# A nanobody interface with uridylate kinase

The starting design is a 118-residue nanobody that sits against uridylate kinase using all three CDR loops and part of its framework.

Target sequence: MKYKRILLKLSGEALVGEKGSGIDPEILIKYSNEIKKAYDKGVEIAIVIGGGNIYRGFNNEYKIDRVQGDYMGMLATLINGLALQNTLENIGIPTRLQSAINVNKVAEPYIKRKAIRHLDKKRIVIFSAGTGNPYFTTDSAAVLRAIEIEADVILKGTRVDGIYNDDPNKNSKAFKFEKITFNEAINKGLKIMDTTAFTLSHENNLPIIVFDMNQENNLIRVLNGENIGTLVNL

Starting nanobody: EVQLVESGGGLVQPGGSLRLSCTASGMDFEYNPMGWYRQAPGNQRELAATILPGGRTLYADSVKGRFTISRDKNTVYLQMNSLKPEDTAVYYCHLEVGYAWEPSIHYWGQGTQVTVSS

A model of the two together, with the target as the first chain:
């Protein structure tokens, strides 16, 4: 495999499936089976999953304090983390859930050295509750955790097959980048991650691959070095 | 409601200087990246400069050393020195608002024209 230790960033919104909100068990099973293909090849895997299927903020008629909203979003990621942990363990993958907000009955506190030990022992680690701090995105948390565990690459599993120069739905001549440097992406203003997360990855020489997680075998194909998404590197 | 109001564009000779300003309203945006993108006729919108929370700055290669971005809370400034004809573009103020549960939302100003010609 091209990469020995990865951070896999997954969308919480993808867990909705056809249900409109919440967690579709069929999507959890599908993702867990794809993850198992990589795990069985000996890849060390850490996961960050979002919370948008459970909490997306409120409409304009209801005001929520920004800090309260961010904590609700962080807790939503913990719920998704629990569901994913259960599904991965049901298919025989030892999995540990860590949380940046202490909820000791359901998750370990996030501790860097313990996370690394879990990965060394071939356990999957799921990081939940983001950084534990308001004003930070799940993408920022994913980059921070990837740096802390010394991951080789961040894999951003999305519904799109990569990053385009323009919106392919509006411009028939839009093309997908197979590879682009951080500096080129910055100069072009491409929206791969929030700017803070992207800059942190750039400063730490941590490559990012964006790929379509919903296409069967794409995770293992990316790990085999196939050019099926967009690679962002130095 | 988030609104971005730009000012400071205009016509200037090559080698001249301009200072753009943009104020974001609706909330306190101290912890959000703000910056400037530009679009010349026939081209796609591209970064000029961004300032992150804590003061870290990013510049497009084409403007490094000539442009300086700075910030006072919700107001961002772009000092443009040693202007060249290729800097001619509409300059758009940009605000990025990220949340713990969703991808960032991007807000854009109406744009201010900068023209560099003899």
């Amino acid at each position: 495999m091209k990469y020995k230790r990865i951070l896999l960033k997954l969308s919480g919104e993808a867990l909705v499936g056809e249900k409109g909100s919440g967690i579709d068990p069929e999507i959890l099973i599908k993702y867990s089976n794809e993850i198992k293909k990589a795990y069985d090849k000996g890849v060390e895997i850490a996961i960050v999953i979002g919370g948008g299927n459970i909490y997306r903020g409120f409409n304009n008629e209801y005001k929520i304090d920004r800090v309260q909203g961010d904590y609700m979003g962080m807790l939503a990621t913990l719920i998704n983390g629990l569901a994913l942990q259960n599904t991965l363990e049901n298919i025989g993958i030892p999995t540990r859930l860590q949380s940046a907000i202490n909820v000791n009955k359901v998750a370990e506190p996030y501790i860097k050295r313990k996370a690394i030990r879990h990965l060394d022992k071939k356990r999957i680690v799921i990081f939940s509750a983001g950084t534990g701090n308001p004003y930070f995105t799940t993408d920022s948390a994913a980059v921070l955790r990837a740096i802390e565990i010394e991951a080789d690459v961040i894999l951003k599993g999305t519904r799109v097959d990569g990053i385009y120069n323009d919106d392919p739905n509006k411009n028939s001549k839009a093309f997908k980048f197979e590879k682009i440097t951080f500096n080129e992406a910055i100069n072009k203003g491409l929206k791969i991650m929030d700017t803070t997360a992207f800059t942190l990855s750039h400063e730490n020489n941590l490559p990012i691959i964006v790929f379509d997680m919903n296409q069967e075998n794409n995770l293992i194909r990316v790990l085999n070095g196939e050019n099926i998404g967009t690679l962002v590197n130095l | 409601e988030v609104q971005l109001v730009e000012s400071g564009g205009g016509l200037v000779q090559p080698g001249g200087s301009l200072r753009l300003s943009c104020t974001a309203s609706g909330m306190d945006f101290e912890y959000n990246p703000m910056g400037w993108y530009r679009q010349a006729p026939g081209n796609q919108r591209e970064l000029a400069a961004t300032i992150l929370p804590g003061g870290r700055t990013l510049y497009a290669d084409s403007v490094k050393g000539r442009f300086t971005i700075s910030r006072d809370k919700n107001t961002v400034y772009l000092q443009m020195n040693s202007l060249k004809p290729e800097d001619t573009a509409v300059y758009y103020c940009h605000l990025e608002v990220g949340y713990a549960w969703e991808p960032s939302i991007h807000y854009w100003g109406q744009g201010t024209q900068v023209t560099v010609s003899s």

All structures and binding outcomes here are computed, not measured. Numbering is sequential along each chain and follows no antibody scheme.

In CDR3, Trp101 lies against target Tyr55, Arg56 and Gly73, while Glu96 hydrogen-bonds to target Thr195. Tyr31 in CDR1 rests on target Tyr135, and Arg56 in CDR2 pairs with target Glu203. Framework residues Leu47 and Asp61 both hydrogen-bond to target Asn187.

## CDR3 and its flanking contacts

Once G98L and P103G are adopted, the nanobody is predicted to bind more tightly, and this mutant becomes the current lead. Binder Leu98 keeps the backbone hydrogen bond to target Arg66 and adds packing against Thr137 and Asp194, which glycine could not supply. Removing the proline may let the loop settle, since binder Trp101 and Glu102 gain hydrogen bonds to target Gly51 and Ser11, respectively.

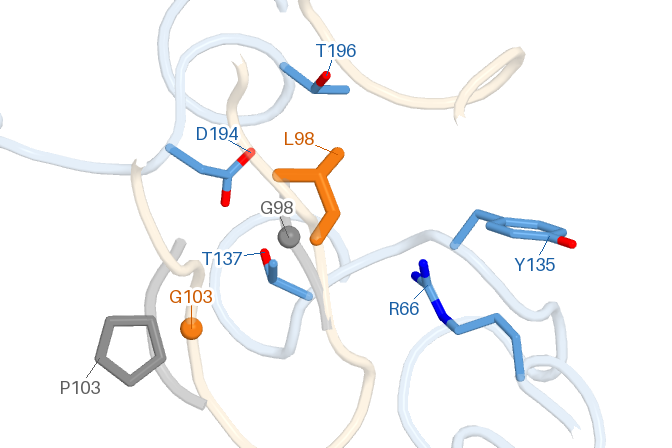
G98L and P103G near target Arg66, Thr137 and Asp194, with old side chains gray, new ones orange and target residues blue. In every panel, a dashed line is a polar contact in that particular model; the text goes by what most predictions agree on, which may be fewer bonds.

The L58E, A100Y, E102Y mutant looks, in the prediction, like a far worse binder than the current lead and is dropped. It cannot be placed reliably, so its contacts are unknown. Binder Ala100 had fitted against target Asp70 and Met74, and binder Glu102 had hydrogen-bonded around target Ser11; two tyrosines may be too bulky there.

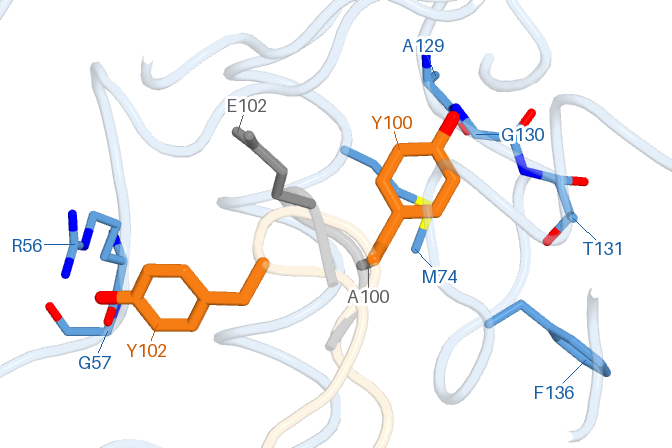
E102Y and A100Y laid onto the earlier design's pose, near target Arg56, Met74 and Phe136.

For R56K, Y99F and H106D together, we expect stronger binding, and the mutant takes over as the current lead. Binder Lys56 preserves the salt bridge to target Glu203, while binder Phe99 only grazes target Arg66, where tyrosine had packed. Binder Asp106 turns simple contact with target Lys191 into a salt bridge, and binder Glu96 and Ser104 also engage that lysine. This polar cluster plausibly contributes, although no change is isolated.

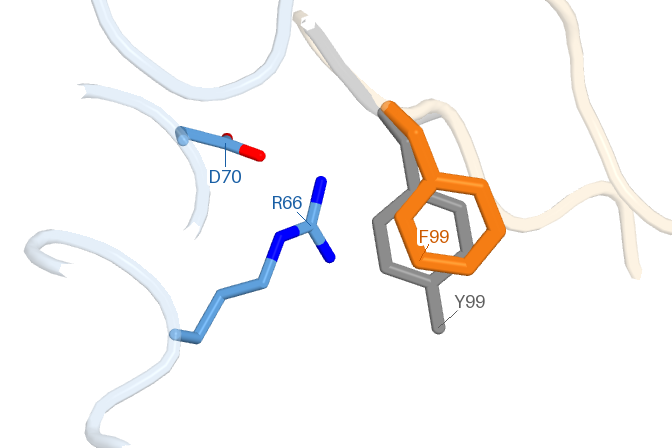
Y99F beside target Arg66 and Asp70.

As far as predicted binding goes, combining Y31V, L98Y, F99W and S104D is strongly detrimental, so the current lead stands. Binder Val31 still meets target Tyr135, and the larger rings at 98 and 99 add contacts. Binder Asp104 trades a hydrogen bond for a salt bridge to target Lys191, but also approaches the acidic Asp194, where repulsion may offset the gains.

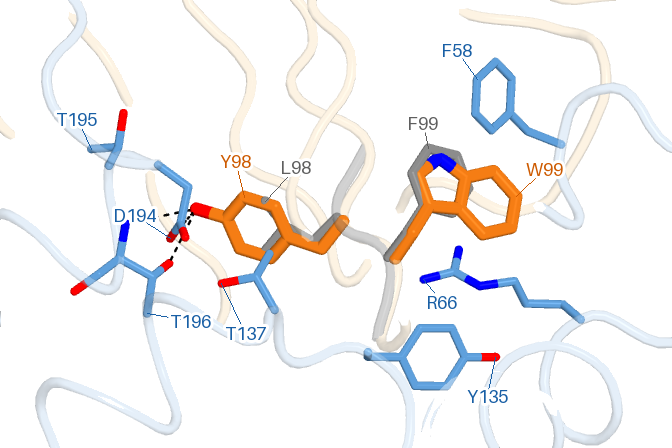
L98Y and F99W among target Phe58, Arg66, Asp194 and Thr196.

The L58F, F99G, S104V mutant is predicted to bind far less avidly and is set aside. Binder Phe58 gains packing on target Ile186 and Thr199, but binder Val104 cannot make serine's hydrogen bond to target Lys191. Glycine at binder position 99 finds a backbone bond to target Thr137, yet may leave the loop too flexible.

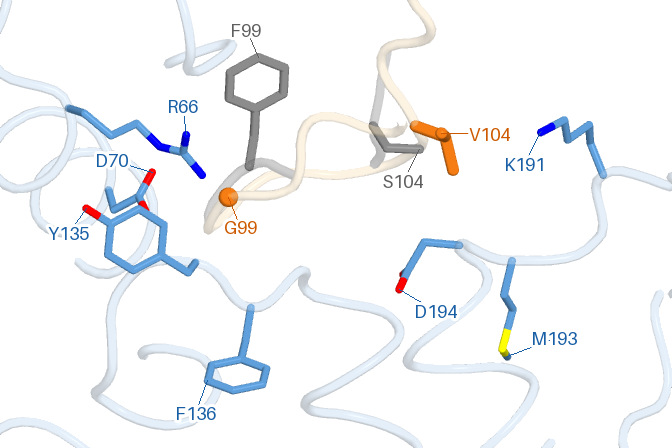
F99G and S104V near target Arg66, Lys191 and Asp194.

The computed verdict on P53E, L58F, F99R and S104G is strongly detrimental, and none is kept. Binder Arg99 gains a salt bridge to target Glu13, but binder Glu53 finds no stable partner and Gly104 gives up the bond to target Lys191. Binder Leu52 and Lys56 also lose packing on target Thr199, suggesting a less well seated CDR2.

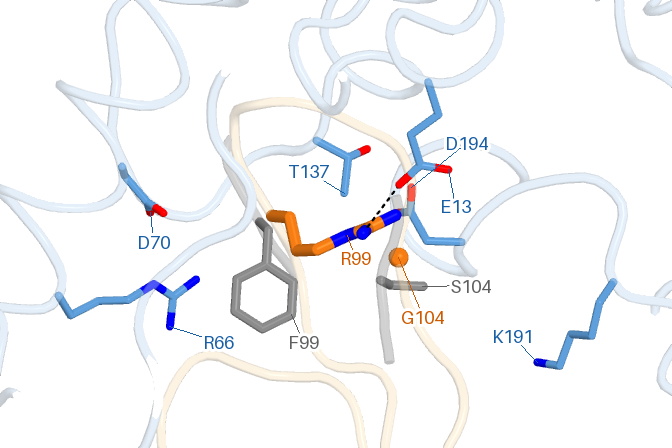
F99R and S104G near target Glu13, Arg66 and Lys191.

## CDR1 and the base of CDR3

With Y31I and D106S in place, the nanobody is predicted to bind more loosely, leaving the current lead unchanged. Binder Ile31 still rests on target Tyr135, whereas the neutral Ser106 of the binder loses the salt bridge to target Lys191. That lost charge pair is the likelier cause.

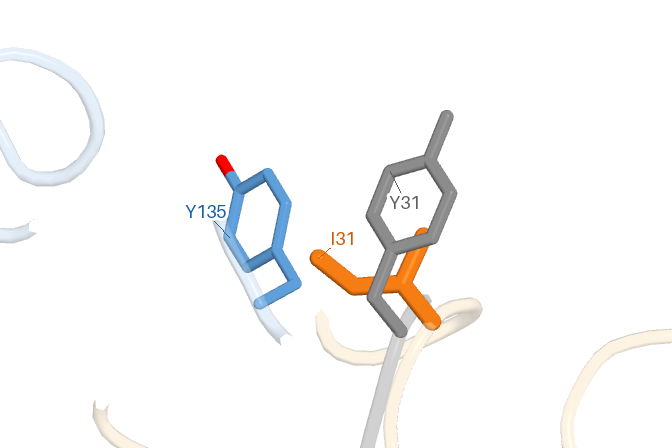
Y31I against target Tyr135.

The E30D, P33N, L58I, V97L mutant looks like a better binder in the model and becomes the current lead. Binder Asn33 exchanges proline's packing on target Thr195 for a hydrogen bond to Thr196, and binder Ile58 sits more closely on target Thr199. Binder position 30 still has no steady partner. Binder Leu97 joins Val2, Met27 and Phe29 around target Phe58, forming a hydrophobic cluster that may help by shielding the ring from water.

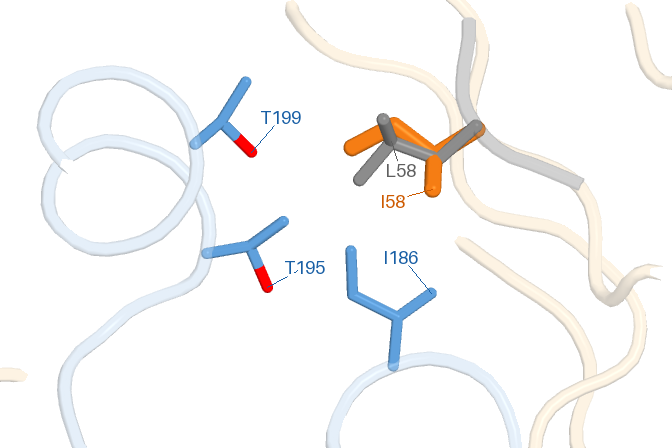
L58I near target Ile186, Thr195 and Thr199.

For F29W, E96N, S104N and D106E, we expect much weaker binding, and the mutant is discarded. Binder Trp29 and Glu106 retain their predecessors' contacts, but Asn96 and Asn104 disengage. The loss probably reflects the missing links to target Lys191 and the hydrogen bonds that binder Glu96 made to target Thr195.

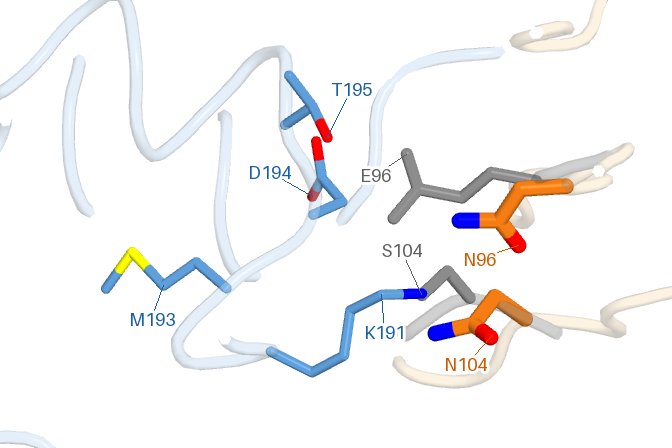
E96N and S104N near target Lys191, Asp194 and Thr195.

For modelled binding, F29Y with N33T is about neutral, and the current lead is retained. Binder Tyr29 shifts from target Phe58 to Tyr135, the hydrophobic cluster loosens, and binder Thr33 loses the hydrogen bond to target Thr196. The contacts do not explain why this costs so little.

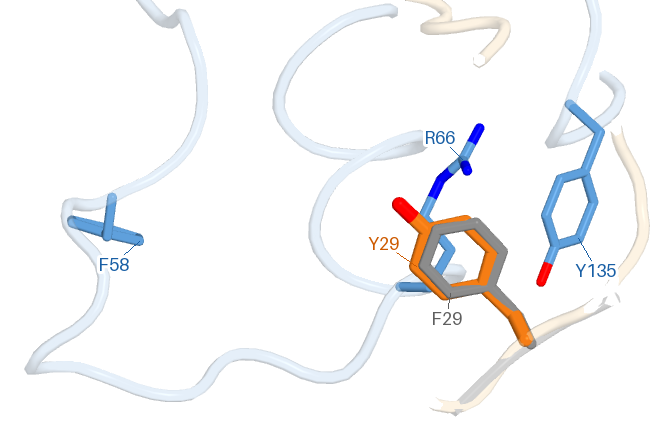
F29Y among target Phe58, Arg66 and Tyr135.

## The CDR3 tip and CDR2

The I58M, A100L, G103Y mutant is expected to bind far less avidly and is not kept. Binder Met58 adds contact with target Ile186, and binder Leu100 with target Gly73 and Thr138, while binder Tyr103 only brushes the surface. However, binder Val2 and Phe29 leave target Phe58, so extra bulk at the tip may displace contacts elsewhere.

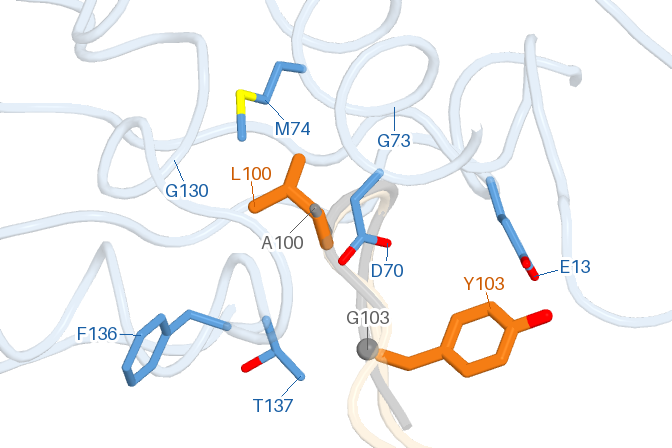
A100L and G103Y near target Glu13, Asp70, Met74 and Thr137.

The computed verdict on T50K, Y59F, F99M and E102K is detrimental, and the current lead holds. Binder Lys50 gains a hydrogen bond to target Thr195, and binder Phe59 makes no lasting contact. Binder Met99 loses the packing that Phe99 now makes on target Phe58 and Arg66. Binder Lys102 forfeits hydrogen bonds to target Ser11 and the backbone of Gly12, Glu13 and Gly52. Despite the nearby negative charge of target Glu13, this site appears to prefer a carboxylate, which can accept bonds from backbone amides.

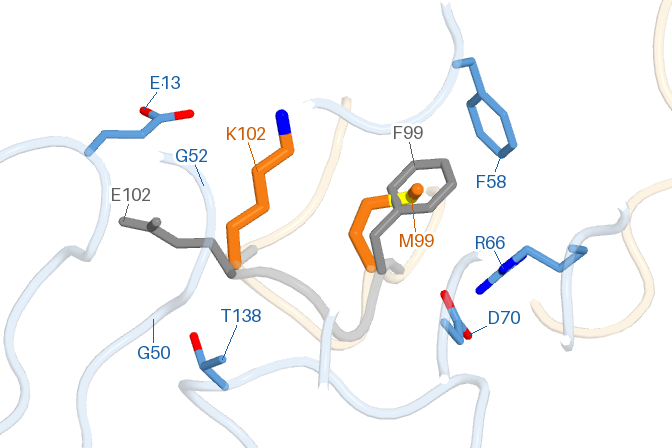
E102K and F99M near target Glu13, Gly52, Phe58 and Arg66.

Once N33T, L52T, I58L and A100F are introduced, predicted binding is much looser, and the mutant is rejected. Binder Phe100 extends beyond alanine's contacts to target Thr77, Ala129 and Gly130. Binder Thr52 stays peripheral, and Leu58 moves from target Thr199 to Ile186. The bond to target Thr196 and much of the packing on target Phe58 disappear, but similar losses were tolerated with F29Y and N33T, which suggests crowding at binder position 100.

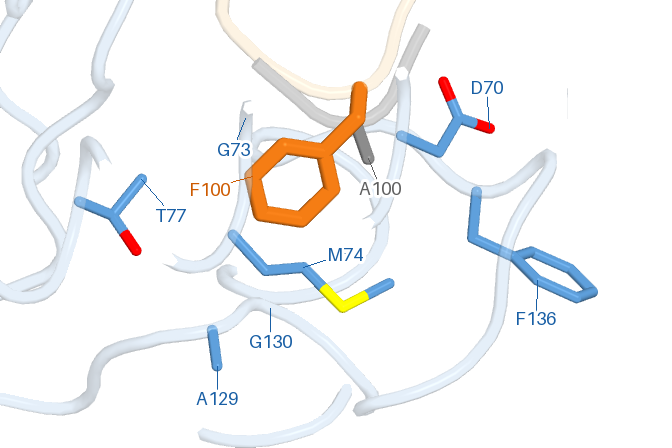
A100F among target Asp70, Met74, Thr77 and Ala129.

The F99M, A100R mutant looks like a far worse binder in the model and is dropped. Binder Arg100 reaches new hydrogen bonds with the backbone of target Gly132 and Asn133, but binder positions 29 and 99 both lose their packing on target Phe58 and Arg66. The new bonds may not repay the cost of accommodating a long, charged side chain.

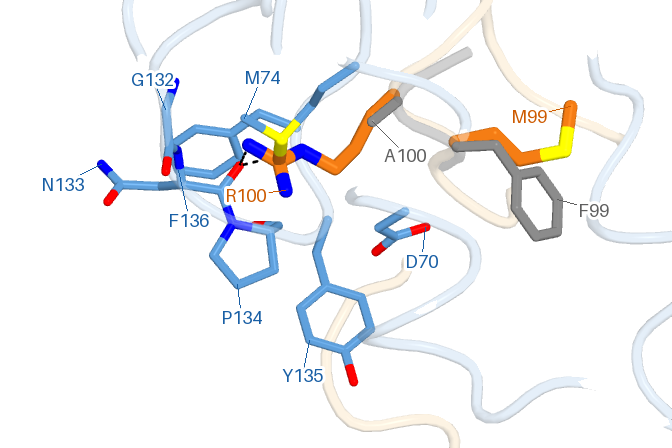
A100R and F99M near target Asp70, Met74, Gly132 and Asn133.

## The assembled interface

The best design carries E30D, P33N, R56K, L58I, V97L, G98L, Y99F, P103G and H106D, and is predicted to bind far better than the start.

Final nanobody: EVQLVESGGGLVQPGGSLRLSCTASGMDFDYNNMGWYRQAPGNQRELAATILPGGKTIYADSVKGRFTISRDKNTVYLQMNSLKPEDTAVYYCHLELLFAWEGSIDYWGQGTQVTVSS

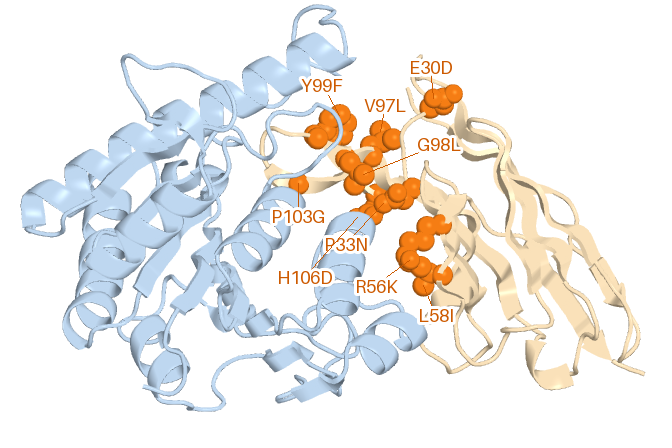
The final complex, with the target pale blue, the binder pale orange and side chains that differ from the start as orange spheres.

The predictions favor an interface centred on CDR3, although every mutant combines changes, so individual preferences are inferred. At the binder's tip, they favor small residues at 100 and 103, flanking the never-varied Trp101 and a Glu102 that bonds to the target's Ser11 loop. At the base, they favor acidic Glu96 and Asp106 with Ser104, all gathered around target Lys191. Binder Leu97 and Phe99 supply hydrophobic cover for target Phe58, binder Leu98 fills space beside target Thr137, and a basic residue at binder position 56 complements target Glu203.

The predictions disfavor mutants that enlarge binder Ala100, replace Phe99 or Ser104, or remove the carboxylates at 96, 102 or 106. Added local contacts are a poor guide here, because they often come at the expense of contacts elsewhere.